# Nanobody design against a bacterial GntR family transcriptional regulator

Target sequence: MEIVISNSSGKPIYEQIADQLRAAVLAGDLCAGEQLPSIRSLATSLRISAITTKRAYAELEAQGILETVPGKGCFVAGVDPGLLREEQLRRVEAALAQAVTVARTAAIDSQQLHEMLDLILEEEH

Starting nanobody, numbered sequentially along the chain: QVQLQESGGGLVQAGESLRLSCAASGGTSSIALMGWFRQAPGKEREFVASIWVSIGVTYAMDFVKGRFTISRDNSKNTLYLQMNSLKPEDTAVYYCAATKSHDGDPSEDSWDYWGQGTQVTVSS

Computed backbone of the complex, before any changes:
């Protein structure tokens, strides 16, 4: 996975970081017990303040996504399988919503969208 | 032991592009950070760019920002450096490096594993 920060997104930077990490954990892209960079190391790499990074990690810890082990670092917590499935569904729904938005702008109707989806599904064989 | 093998170096003209690869093998599941360094003749080895393995966050020095892109293939433990708009001052031996440390400055010279290097020569 790859964290992307946008100054034009309208969301606070800490929320952008937290949302992306949470999505990756719930999608199974980051596994339980996996160690993350320290707050300082990540802040250096992202060229942002340590305070911003600490806030993102603190929110994820409060949500049960990350665990801090004093003296050892920050780790991905064990996550309920039902939450993983819910995030996978959310990813699919987000992609579909984006496709619908583009289609409406292009005056592509529901029947055309269904035909396009059917063709895409057949090509995945 | 982690082993790193670079490839993709060569001779190119200024303005051209080149892509370096670094294949990692051995106990690679514990690698936290991978990166590229370079050493021009008569100069000290210098940090170029790095990527955090788990989360894909990258960092590159200002002298290559916008021209070089570091990336990694998650499934093959292969690190890449895409070098665009190459200049004669980019001529150097390029080294792949890795560390197991999750705490540290990516630009510091404390990395656990090193490749043998691949030569990049940019002619005017």
């Amino acid at each position: 996975m790859e964290i992307v920060i946008s100054n034009s997104s309208g969301k606070p930077i800490y929320e952008q970081i937290a949302d992306q990490l949470r999505a990756a954990v719930l999608a199974g892209d980051l596994c339980a017990g996996e160690q993350l960079p320290s707050i300082r190391s990540l802040a250096t790499s992202l060229r942002i303040s340590a305070i911003t990074t600490k806030r993102a990690y603190a929110e994820l810890e409060a949500q049960g996504i990350l665990e801090t082990v004093p003296g050892k670092g920050c780790f991905v917590a064990g996550v309920d399988p039902g939450l993983l499935r819910e995030e996978q569904l959310r990813r699919v729904e987000a992609a579909l919503a984006q496709a619908v938005t583009v289609a409406r702008t292009a005056a592509i109707d529901s029947q055309q969208l269904h035909e396009m989806l059917d063709l895409i599904l057949e090509e995945e064989h | 032991q982690v082993q790193l093998q670079e490839s993709g170096g060569g001779l190119v003209q200024a303005g051209e592009s080149l892509r370096l690869s670094c294949a990692a093998s051995g106990g690679t599941s514990s690698i936290a950070l991978m990166g590229w360094f370079r050493q021009a003749p008569g100069k000290e080895r210098e940090f170029v760019a790095s990527i955090w393995v788990s989360i894909g966050v990258t960092y590159a020095m200002d002298f290559v920002k916008g021209r070089f892109t570091i990336s990694r293939d998650n499934s093959k433990n292969t690190l890449y450096l895409q070098m665009n708009s190459l200049k004669p001052e980019d001529t150097a031996v390029y080294y792949c490096a890795a560390t197991k440390s999750h705490d540290g400055d990516p630009s510091e010279d404390s990395w656990d594993y090193w490749g043998q290097g691949t030569q990049v020569t940019v002619s005017s």

All structures and outcomes here were computed rather than measured, and real binding may differ.

## 1. D103H

In the binder's CDR3, D103 hydrogen-bonded to and rested against target S38. Following D103H, the target was predicted to be bound worse than by the starting design, which remained the working design. The candidate had no reliable pose, so any explanation is tentative, but the ring may have fitted poorly beside S38.

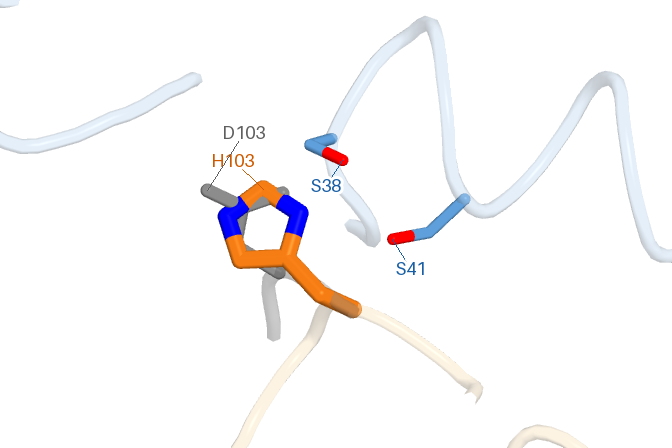
D103H overlaid on the earlier pose near target S38 and S41, with the old side chain gray, the new one orange and target residues blue. The close-ups each come from a single predicted structure, whose polar contacts are dashed; the text counts only contacts that most of the models share.

## 2. W111F

Binder W111, in CDR3, had no consistent target contact. W111F greatly stabilized the modelled complex and was carried forward. F111 made no consistent contact either, but binder H102 now met target L36, and binder D103 and D105 formed salt bridges with target R40. The smaller ring may have let the loop settle differently.

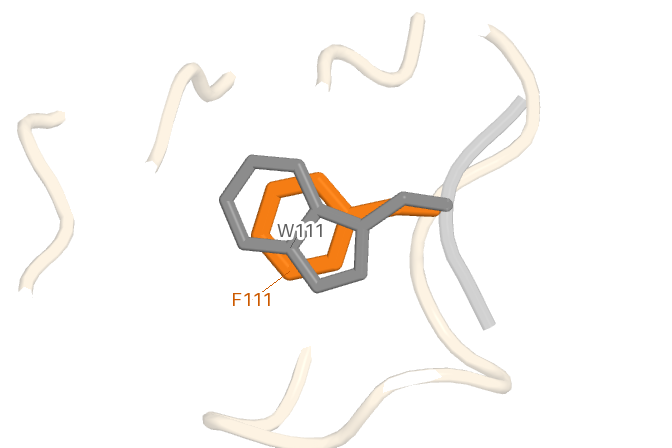
W111F, with no target residue near enough to draw.

## 3. V57I

V57, in the binder's CDR2, lay against target I3, L42, S45 and L46. The V57I mutant was expected to bind less avidly than the working design and was dropped. Isoleucine reached the same residues, while binder I55 lost touch with target L42. This largely hydrophobic patch may have had no room for another carbon.

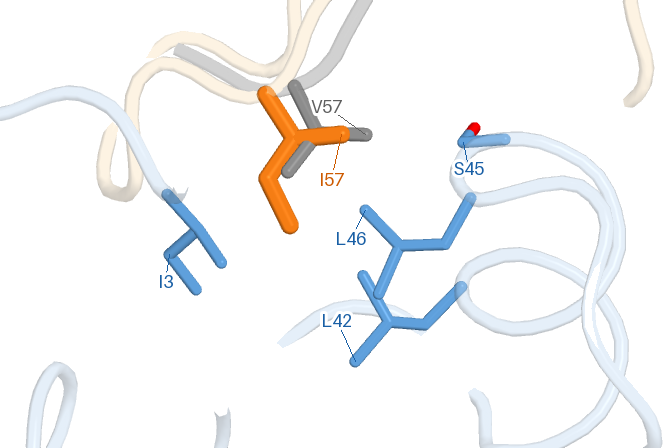
V57I among target I3, L42, S45 and L46.

## 4. G104A

Binder G104, in CDR3, hydrogen-bonded through its backbone to target S41. Applied to the working design, G104A was predicted to benefit binding and was kept. Alanine made the same bond, so contacts did not explain the gain. Its methyl group may have restrained the loop in a useful shape.

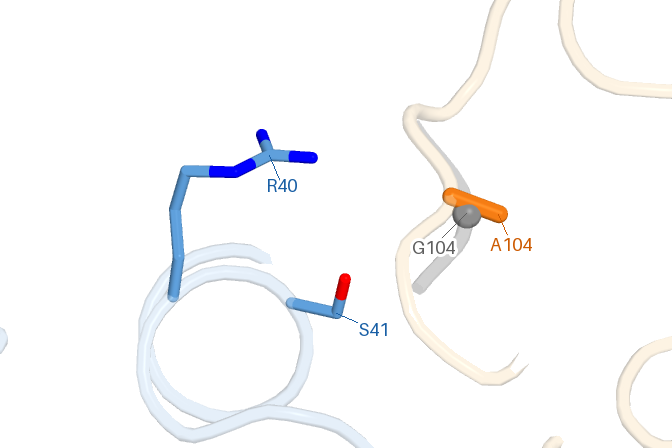
G104A near target R40 and S41.

## 5. V57F

V57F put an aromatic ring where the binder's valine met target I3, L42, S45 and L46. Predicted binding deteriorated sharply, and valine stayed. As with isoleucine, those partners were retained while binder I55 lost target L42. The greater penalty for the larger residue suggested crowding.

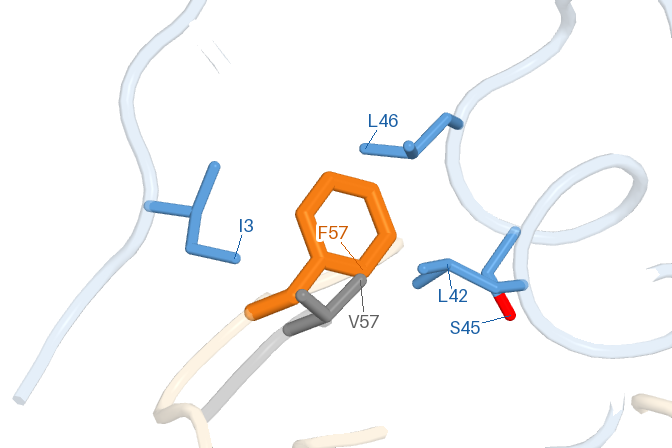
V57F among target I3, L42, S45 and L46.

## 6. D103N

Binder D103 by now hydrogen-bonded to target S38 and S41 and paired with target R40. For predicted binding, D103N was about neutral, and the working design stood. Asparagine gave up the salt bridge but kept the hydrogen bonds and the fit against S38, suggesting that size and polarity mattered more here than charge.

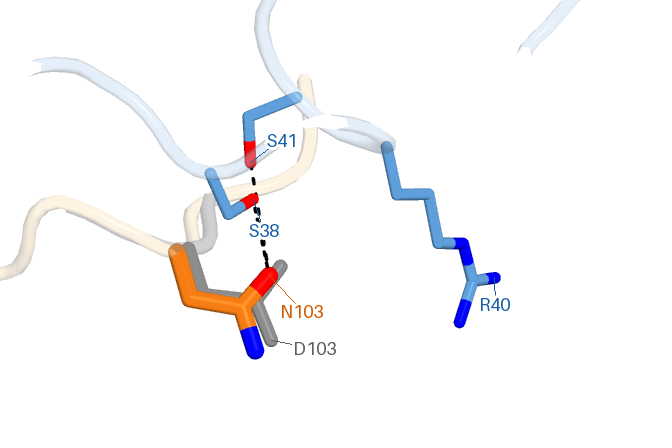
D103N with target S38, R40 and S41.

## 7. S110D

Binder S110, in CDR3, made no lasting contact with the target. Following S110D, the target was expected to be bound about as well as before, and serine was retained. Aspartate also found no steady partner, which probably explained why the added charge mattered little.

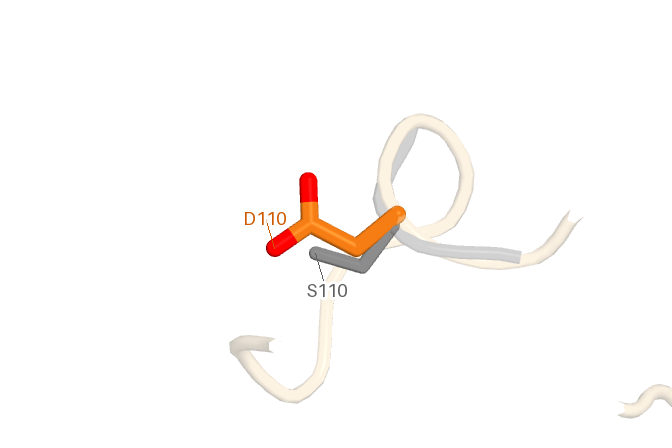
S110D, with no target residue within drawing range.

## 8. I55F

I55, in the binder's CDR2, touched a nonpolar patch of target L21, L30, P37 and L42. I55F strongly destabilized the predicted complex and was discarded. Phenylalanine traded L42 for target L36, and binder S54 gained a hydrogen bond to target E34. The ring was probably too bulky to sit well, despite these new contacts.

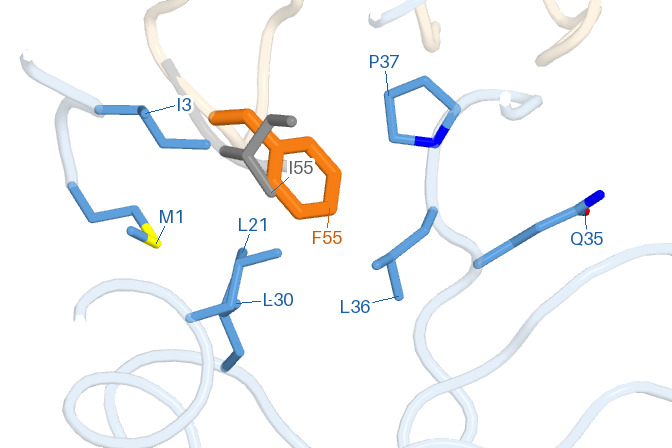
I55F near target I3, L21, L30, L36 and P37.

## 9. H102L

Binder H102, in CDR3, hydrogen-bonded to target Q35, lay against Q35 and L36, and shared a backbone hydrogen bond with target S38. The H102L mutant was predicted to bind far less avidly than the working design and was set aside. Leucine preserved the backbone pairing but lost the bond to Q35 and touched target P37 instead of L36. A purely nonpolar side chain seemed a poor match.

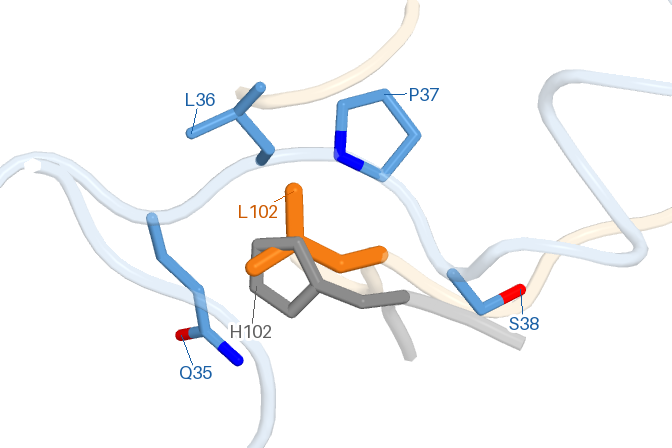
H102L beside target Q35, L36, P37 and S38.

## 10. P106V

Binder P106, in CDR3, rested on target T44. In the model, P106V was detrimental to binding, so proline remained. Valine held no steady contact, and binder I55 lost target L42. Proline's ring may have both supplied the contact and fixed the loop's shape.

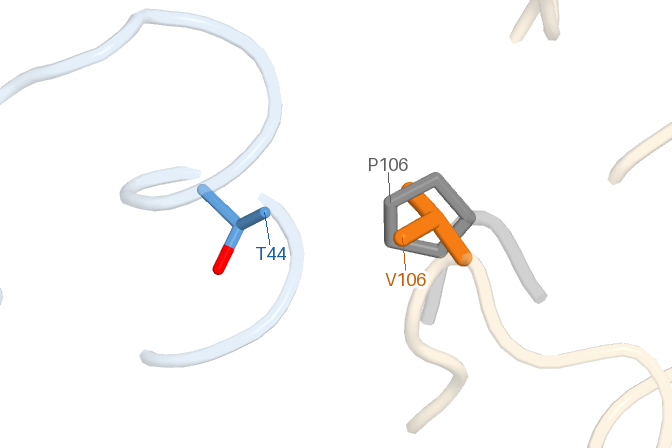
P106V near target T44.

## 11. Y59V

Y59, in the binder's CDR2, lay against target S45 and R47. With Y59V, computed binding fell far below that of the working design, which was kept. Valine touched only S45. It was probably too short to replace the broad surface that an aromatic ring offers arginine.

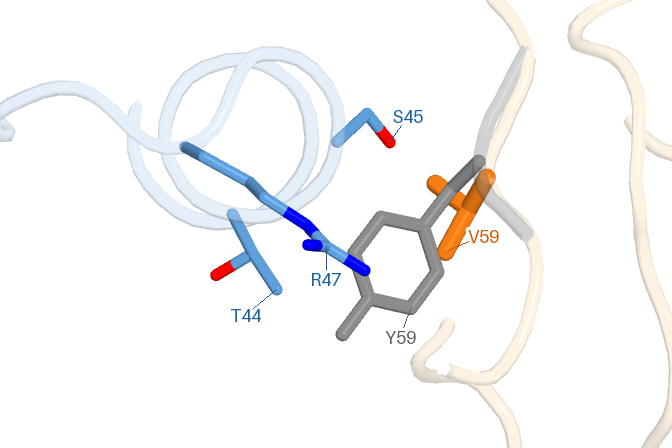
Y59V near target T44, S45 and R47.

## 12. D103R

D103R reversed the charge of the binder aspartate that engaged target S38, R40 and S41. The substitution was predicted to harm binding and was not adopted. Arginine retained only a backbone hydrogen bond to S41, although binder I55 picked up target M1 and binder H102 reached target P37. Like histidine, it probably fitted badly where a short polar group sufficed, and R40 may have repelled it.

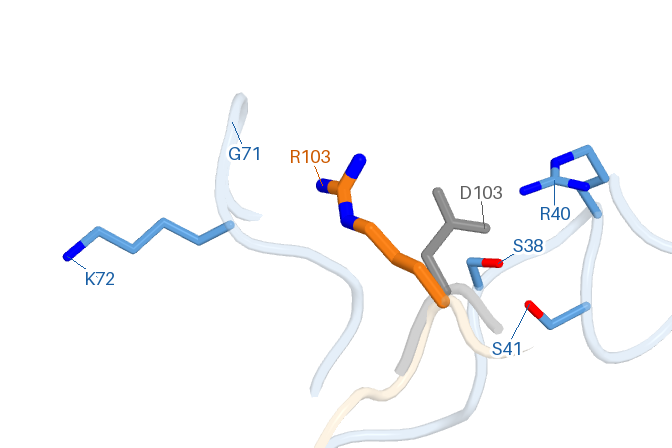
D103R near target S38, R40, S41, G71 and K72.

## 13. H102K

H102K replaced the binder histidine that contacted target Q35, L36 and S38. Afterward, predicted binding was far worse than for the working design, and histidine stayed. Lysine kept all those neighbors but hydrogen-bonded to the backbone of Q35 instead of its side chain. A flexible, charged chain apparently could not stand in for the flat ring.

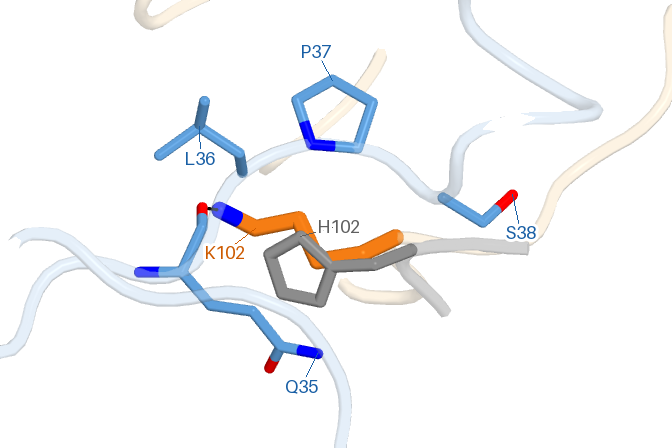
H102K beside target Q35, L36, P37 and S38.

## 14. I55V

I55V shortened the binder side chain that touched target L21, L30, P37 and L42. It left the modelled complex about as stable and was not carried forward. Valine kept only P37 from that group, but gained side-chain contact and a backbone hydrogen bond with target I3. These may have offset the losses.

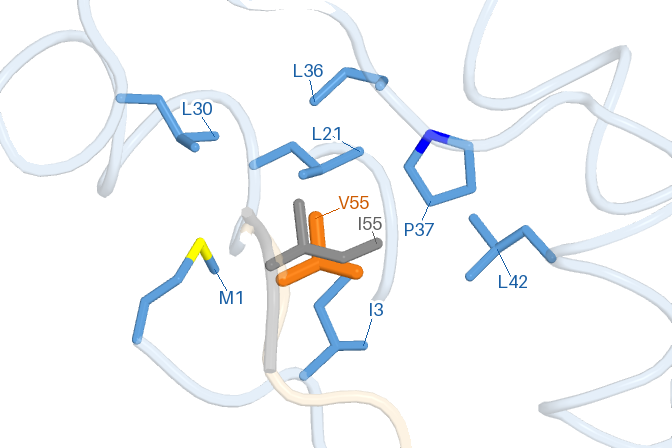
I55V near target I3, L21, L30, P37 and L42.

## 15. S54R

Binder S54, in CDR2, only grazed target M1, L30 and E34 through P37. The S54R mutant was expected to bind more avidly and became the working design. Arginine formed a salt bridge with target E34, hydrogen-bonded to the backbone of target D29 and lay along L30. Binder I55 lost target L42 but gained side-chain and backbone contact with target I3. Arginine's reach and charge probably suited this acidic edge.

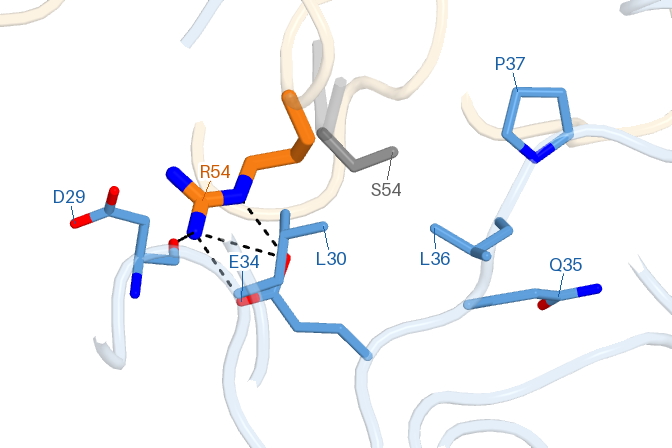
S54R with target D29, L30 and E34 through P37.

## 16. H102D

Binder H102 now hydrogen-bonded to both the side chain and backbone of target Q35, while still contacting target L36 and S38. On the working design, H102D was predicted to be highly detrimental, and it was dropped. Aspartate kept the bonds to the Q35 side chain and S38 but lost the Q35 backbone and exchanged L36 for target P37. With leucine and lysine, this suggested that histidine's shape and hydrogen bonding were needed together.

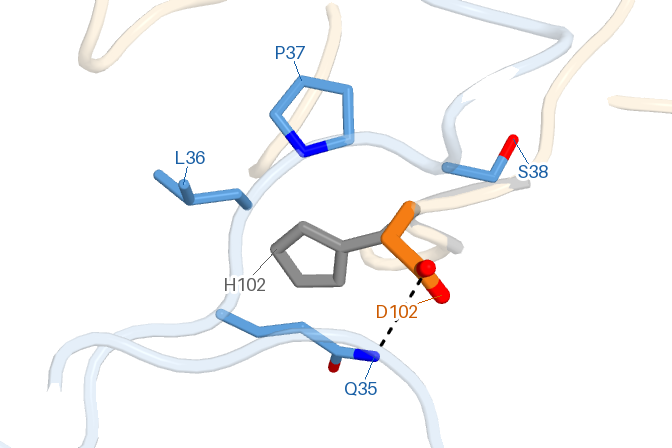
H102D beside target Q35, L36, P37 and S38.

## 17. I55E

Binder I55 touched target I3, L30 and P37 and paired with the backbone of I3. With I55E, predicted binding deteriorated severely, and isoleucine stayed. No dependable pose emerged, leaving the contacts unknown. Placing a charge against nonpolar residues was a plausible cause.

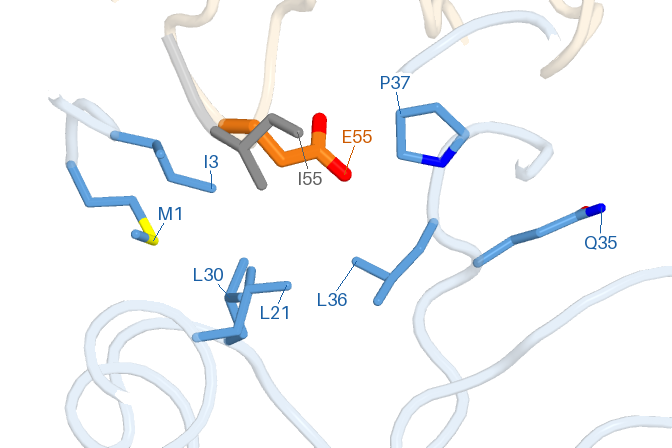
I55E overlaid on the earlier pose near target I3, L21, L30 and P37.

## The final design

The best design was S54R+G104A+W111F. It was predicted to bind far better than the starting nanobody, with a confidently modelled interface.

Final sequence: QVQLQESGGGLVQAGESLRLSCAASGGTSSIALMGWFRQAPGKEREFVASIWVRIGVTYAMDFVKGRFTISRDNSKNTLYLQMNSLKPEDTAVYYCAATKSHDADPSEDSFDYWGQGTQVTVSS

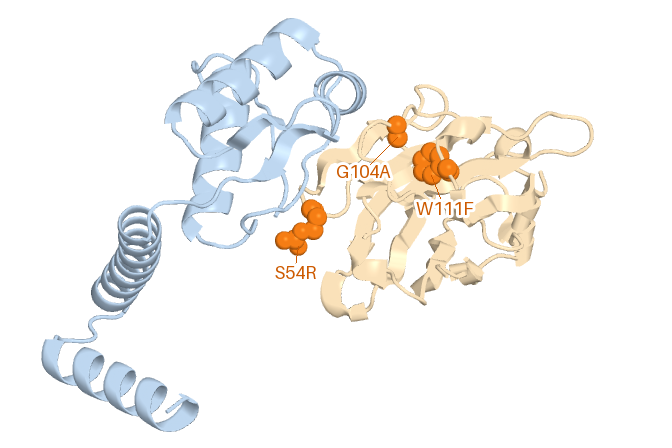
The final complex, with the target pale blue, the binder pale orange and the substituted side chains as orange spheres.

## What the predictions favored

In the binder's CDR2, the predictions favored modest aliphatic side chains against the target's nonpolar surface: isoleucine or valine at 55, and valine at 57. Phenylalanine at either position, glutamate at 55 and even isoleucine at 57 were unfavorable. Arginine at 54 suited target D29 and E34, and tyrosine at 59 suited target R47. Binder W52, G56, A60, D62 and D105 also made contacts but were never varied.

In CDR3, the model preferred histidine at 102, against target Q35 and L36, to leucine, lysine or aspartate. Position 103 called for a short polar residue, aspartate or asparagine, facing target S38 and S41, rather than histidine or arginine. Alanine at 104 and proline at 106 were favored, possibly for holding the loop's shape. Phenylalanine at 111 gave the largest predicted gain without steadily touching the target, apparently by helping the rest of the loop engage it.